Researcher: The target's only tryptophan sits in a loop near its N terminus, ahead of the helices. The protein is a Spo0E-like sporulation regulatory protein from Bacillaceae, and the binder is a nanobody, numbered sequentially along its chain.

Target: MQFKWRGSIELSSIKDLQEKIEALRTKMYKTYENNPNDPQLLAISQSLDKLLNELERSMRNEKKPK

Starting nanobody: QVQLVETGGGSVQAGDSLTLSCAASERISRLLMLGWYRQVPGKEREPVAALNTIDGRINYADSVEGRFTISRDNAKNTMYLRMSSLKPEDTAVYYCAANDFSLNPDDMEYWGQGTQVTVSS

Where do they meet?

Modeller: In CDR1, L32 rests against target K20. In CDR2, I54 lies on target K50, L51 and E54, and D55 forms a salt bridge with K50. In CDR3, D100 pairs with target K27, while F101 sits among K27, Q40, A43 and I44. All structures and binding outcomes here are computed, and none has been checked by experiment.

Researcher: What does F101L/S102R do in CDR3?

Modeller: Computed binding goes down. Leucine keeps most of the phenylalanine's neighbours but loses target A43, and R102 only grazes the helix, as serine did. The binder's D55 also loses its salt bridge to target K50. The smaller side chain may fill the site less well, though either edit could be responsible.

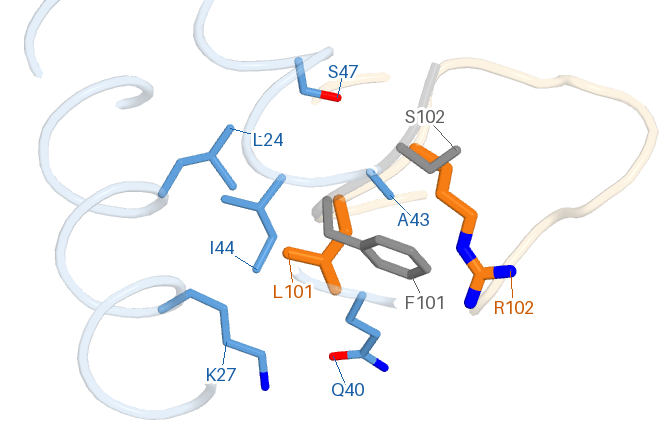
F101L/S102R near target K27, Q40, A43, I44 and S47, with old side chains gray, new ones orange and target residues blue. These views use one predicted model apiece and draw its polar contacts as dashes; only those that persist from model to model count as bonds in the text.

Researcher: And I58L/E109D?

Modeller: Computed binding is about the same. In CDR2, L58 gains a contact with target S8, while in CDR3 the shorter D109 loses glutamate's hydrogen bond to target Q40. These may cancel, or both may matter little. The starting design remains the current lead.

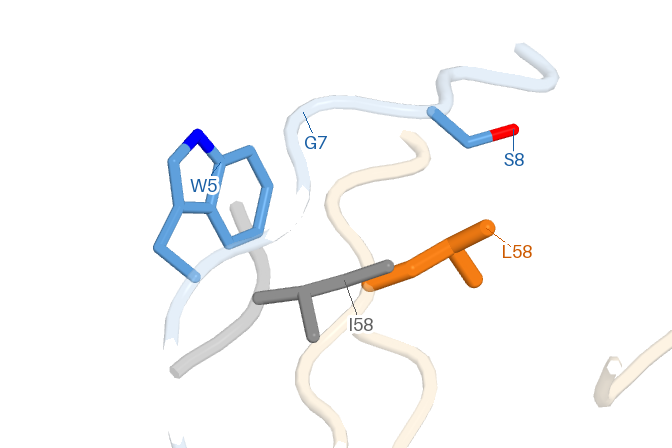
I58L beside target W5, G7 and S8.

Researcher: What about I54L/G56S/I58T, all in CDR2?

Modeller: This mutant is predicted to bind better and becomes the current lead. L54 keeps target L51, gives up K50 and E54, and hydrogen-bonds through its backbone to S12. S56 bonds to the backbone of target E10, which glycine did not, and T58, where isoleucine had no steady partner, bonds to the backbone of R6.

The pose shifts too. Binder M33 and A50 now meet target W5, and L32 reaches L24, while D55's salt bridge and framework R72's bond to target E10 disappear. Pairing with the loop's exposed backbone plausibly outweighs those losses, but no edit can take the credit alone.

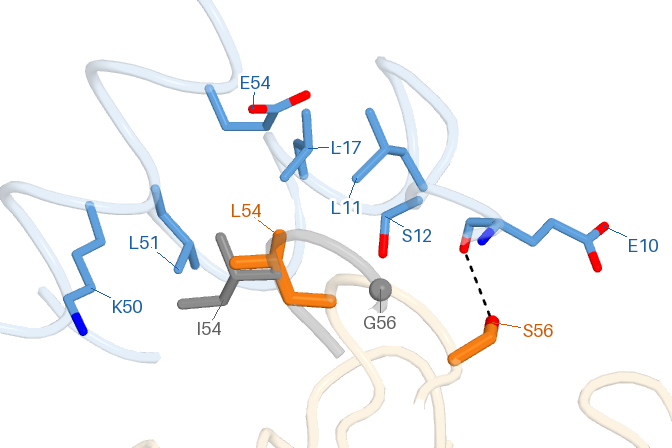
I54L and G56S near target E10, S12, K50, L51 and E54.

Researcher: How does F101M/P105A compare with that?

Modeller: It is predicted to bind far worse. Methionine, like leucine, loses target A43. Further along CDR3, proline lay against both F3 and W5 of the target, whereas alanine reaches only W5. Trading two rings for a flexible chain and a methyl group probably loosens the fit in both places.

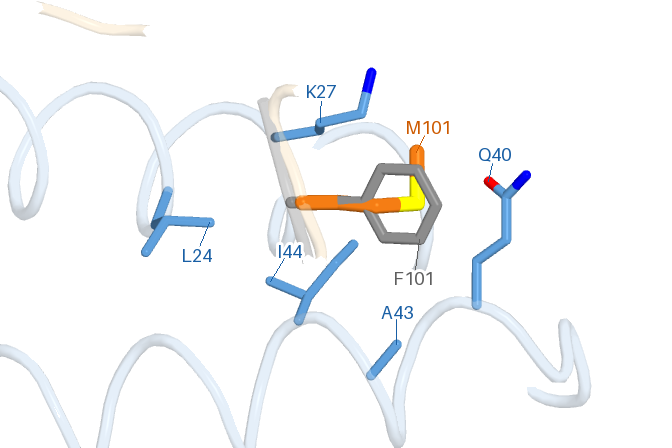
F101M among target L24, K27, Q40, A43 and I44.

Researcher: What happens with S29T/R30T in CDR1?

Modeller: Computed binding goes up, so both edits join the current lead. T29 keeps serine's hydrogen bonds to target E19 and K20 and adds contact with D16. T30 lies against E19, as arginine did, and also meets A23. Threonine's compact, branched shape may suit this helix surface, although the two edits aren't tested separately.

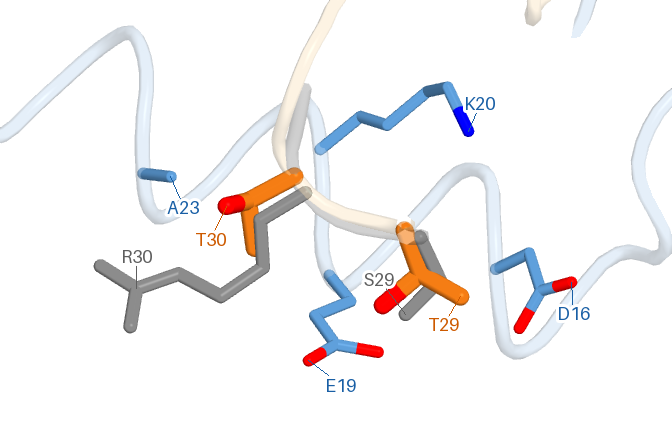
S29T/R30T beside target D16, E19, K20 and A23.

Researcher: And N59L/F101Y?

Modeller: The mutant is predicted to bind worse. In CDR2, L59 still touches target F3 and W5 and adds K4, but it cannot make asparagine's hydrogen bond to the K4 backbone. Nearby, binder R57 loses its bonds to the backbone of target W5 and R6. Tyrosine keeps all of phenylalanine's contacts, so the visible damage is along the loop, though a cost from its hydroxyl remains possible.

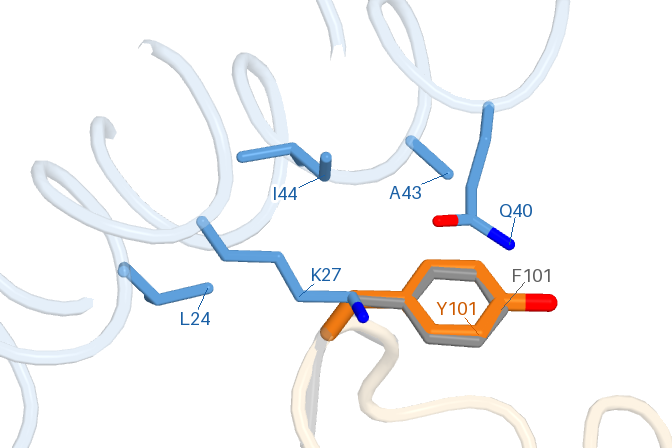
F101Y among target L24, K27, Q40, A43 and I44.

Researcher: What does T29S/S56G/P105F give?

Modeller: Computed binding goes down. S29 keeps its hydrogen bonds but loses target D16, and G56 has no hydroxyl to offer the E10 backbone. F105 touches target F3 without proline's contact to W5, and binder R57 comes away from R6. Any of these losses could contribute.

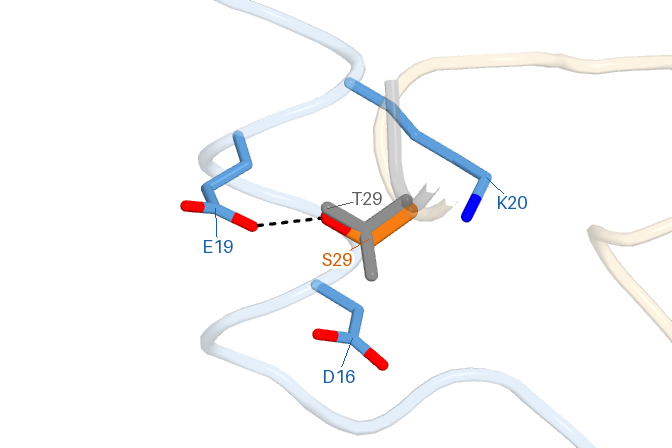
T29S beside target D16, E19 and K20.

Researcher: Suppose T29S comes with other partners, as T29S/T30I/N59R.

Modeller: Predicted binding is essentially unchanged, and the current lead stays. S29 again loses target D16, while I30 covers E19 and A23 as threonine did. R59 remains on target F3 and W5 without the bond to K4. That suggests neither the D16 contact nor the K4 bond is indispensable.

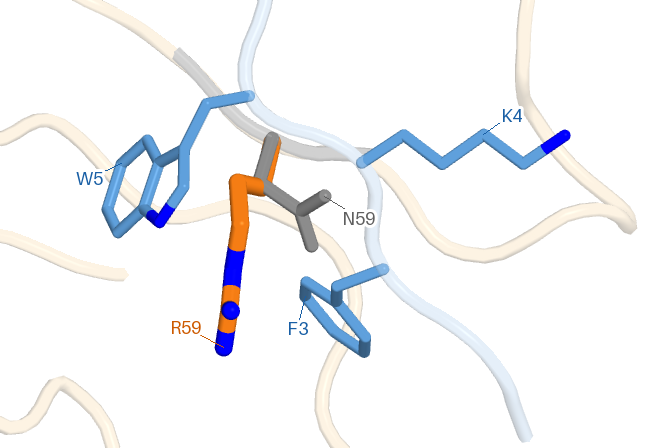
N59R beside target F3, K4 and W5.

Researcher: What about L54P/R57I in CDR2?

Modeller: That one is predicted to bind worse. In the current lead, L54 touches target K50 as well as L51. Proline swaps K50 for K20 and preserves the S12 bonds. The larger loss of contact is at 57, where arginine lay along target W5, R6, G7 and I9 and bonded to the loop's backbone. Isoleucine retains only nonpolar contact with W5 and I9, so the missing hydrogen bonds are a likely cause.

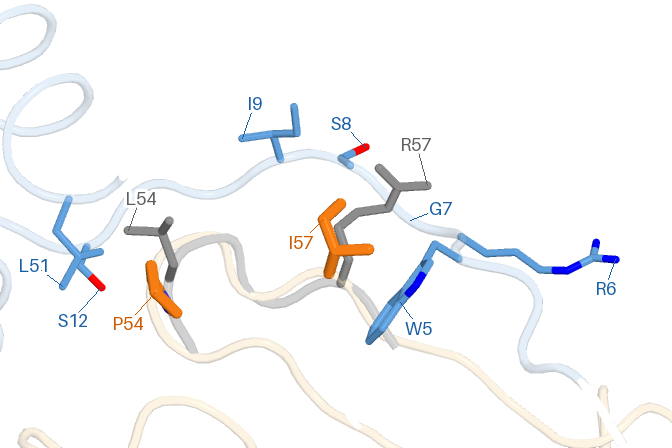
L54P/R57I near target W5, R6, G7, I9, S12 and L51.

Researcher: How does T30R/F101H/L103I fare?

Modeller: Computed binding goes down sharply. R30 and I103 keep the same target neighbours as the residues they replace. H101 gains a hydrogen bond to target Q40 but loses A43 and I44. A polar ring is probably a poor match for that hydrophobic patch, though the other edits may share the blame.

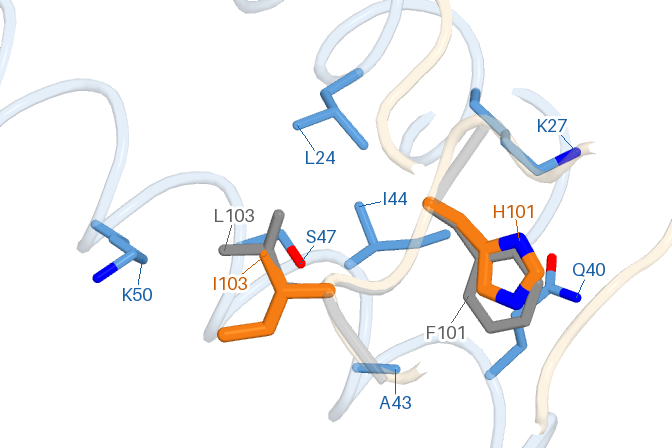
F101H/L103I near target K27, Q40, A43, I44, S47 and K50.

Researcher: And T29N/D106I?

Modeller: Computed binding holds about level. N29 retains threonine's contacts and adds hydrogen bonds to target K20 and the D16 backbone. In CDR3, I106 settles against target F3, which aspartate only brushed, and binder T53 gains a bond to K20. The contacts don't explain why these additions bring no benefit. Neither edit is carried forward.

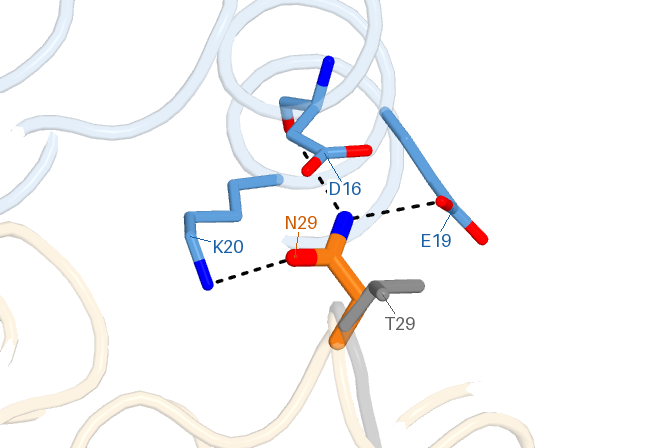
T29N beside target D16, E19 and K20.

Researcher: What does S56G/P105F do with T29 left in place?

Modeller: It too is predicted to bind worse, so the earlier drop did not require T29S. G56 again loses the bond to the backbone of target E10. This time F105 touches both F3 and W5, as proline does. That points toward the missing serine, although proline's rigidity may also matter.

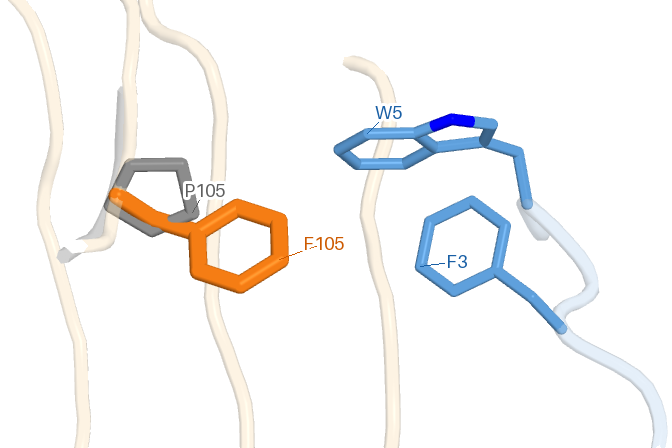
P105F beside target F3 and W5.

Researcher: What about L54P/R57G/T58I?

Modeller: Computed binding goes down a long way. P54 behaves as before, but G57 has none of arginine's hold on the target loop, and I58 loses threonine's bonds to the R6 backbone. Binder M33, N52 and N59 all lose contact with target W5. The drop is larger than with L54P/R57I, which suggests that positions 57 and 58 help seat the surrounding residues on the tryptophan.

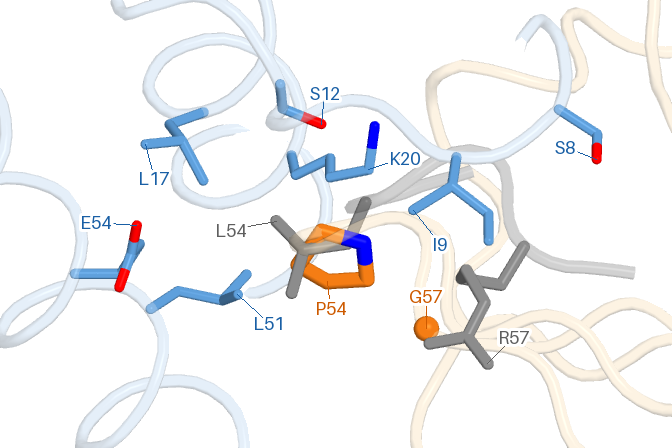
L54P and R57G near target I9, S12, K20, L51 and E54.

Researcher: And T29A/L54E/R57S?

Modeller: This mutant is predicted to bind much worse. A29 loses threonine's hydrogen bonds to target E19 and K20, and S57 only skims the loop that arginine gripped. The glutamate at binder position 54 keeps the S12 bonds but sits near the target's own E54, where like charges should repel. A new contact between binder D55 and target I9 apparently does not compensate.

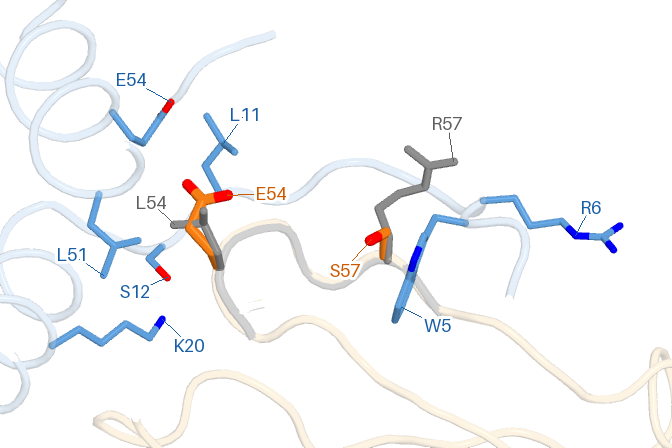
L54E and R57S near target W5, R6, S12, L51 and E54.

Researcher: What comes of S56Y/L103D?

Modeller: Computed binding goes down steeply. D103 replaces leucine's contact on target K50 with a salt bridge. Y56 still rests on target E10 but lacks serine's backbone bond, and binder R57 loses its bonds to W5 and R6. The bulky ring may disturb CDR2, and an exposed salt bridge may be poor payment for the lost nonpolar contact.

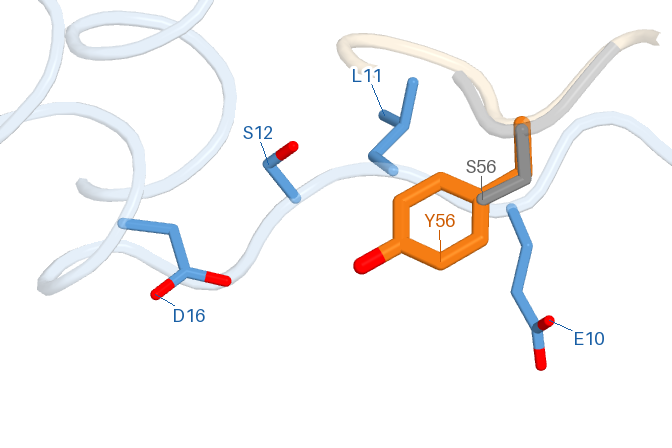
S56Y beside target E10, L11, S12 and D16.

Researcher: How about L54G/F101W?

Modeller: The mutant is predicted to bind far worse. Glycine keeps the backbone bonds to target S12 but has no side chain to cover K50 and L51. Tryptophan retains phenylalanine's contacts, while binder L103 gains target S47 and N52 loses W5. Uncovering L51 and making CDR2 more flexible could explain the drop, but the larger ring may also fit less well.

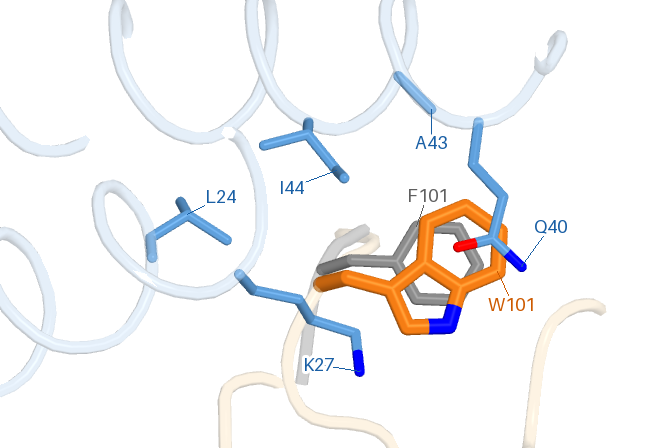
F101W among target L24, K27, Q40, A43 and I44.

Researcher: And L32T/M33W/T58I?

Modeller: Computed binding goes down heavily, and no reliable pose emerges, so the new contacts can't be read. In the current lead, L32 lies on target K20 and L24, M33 on W5, and T58 bonds to the R6 backbone. A tryptophan at 33 might crowd the target's own, but that is conjecture.

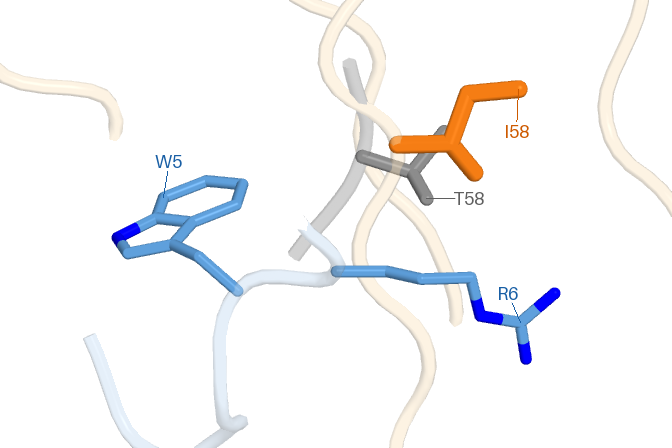
T58I beside target W5 and R6.

Researcher: What does T29S/M33Q/S56G do?

Modeller: It is predicted to bind worse. S29 loses target D16, G56 loses the E10 bond, and the polar Q33 fails to hold methionine's contact with W5. Binder N52 also leaves W5 and R57 loses its bonds to W5 and R6, although L103 gains target S47. A weakened hold on the loop is again the likely explanation.

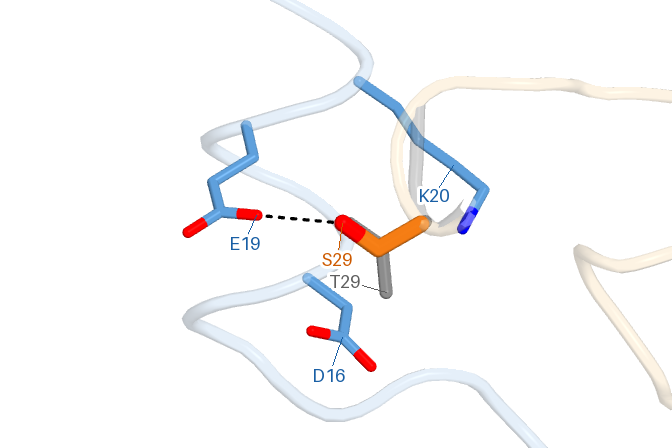
T29S beside target D16, E19 and K20.

Researcher: Which design comes out best overall?

Modeller: The current lead, carrying S29T/R30T/I54L/G56S/I58T. It is predicted to bind far better than the starting nanobody, with moderate confidence in the modelled interface.

Final nanobody: QVQLVETGGGSVQAGDSLTLSCAASERITTLLMLGWYRQVPGKEREPVAALNTLDSRTNYADSVEGRFTISRDNAKNTMYLRMSSLKPEDTAVYYCAANDFSLNPDDMEYWGQGTQVTVSS

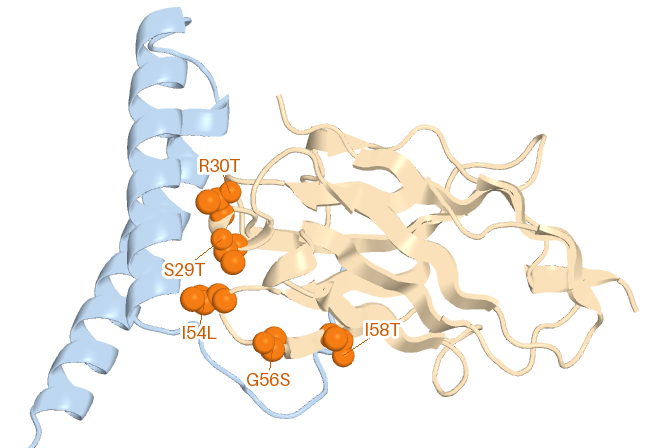
The final complex, with the target pale blue, the binder pale orange and side chains that differ from the start as orange spheres.

Researcher: So what does this target want from a binder?

Modeller: The predictions favor a CDR2 that hydrogen-bonds along the target's N-terminal loop, with small hydroxyl side chains at 56 and 58 and arginine at 57. They also favor surrounding target W5 with binder M33, A50, N52, N59 and P105.

On the helices, the favored binder has leucine at 32 against target L24, leucine at 54 against L51 and leucine at 103 against K50. Phenylalanine at 101 covers target A43 and I44, and every mutant replacing it is predicted to bind worse, though each carries other edits. Position 29 suits a small polar residue that can bond to target E19, while 30 accepts threonine or isoleucine.

The predictions argue against removing R57, putting glycine or a bulky ring at 56, stripping the side chain from 54, or placing an acid beside target E54. Since edits come in groups, these preferences are inferences. Added contacts alone do not reliably raise computed binding, so the safer choice is an edit that preserves both the loop's hydrogen bonds and the hydrophobic fit on the helices.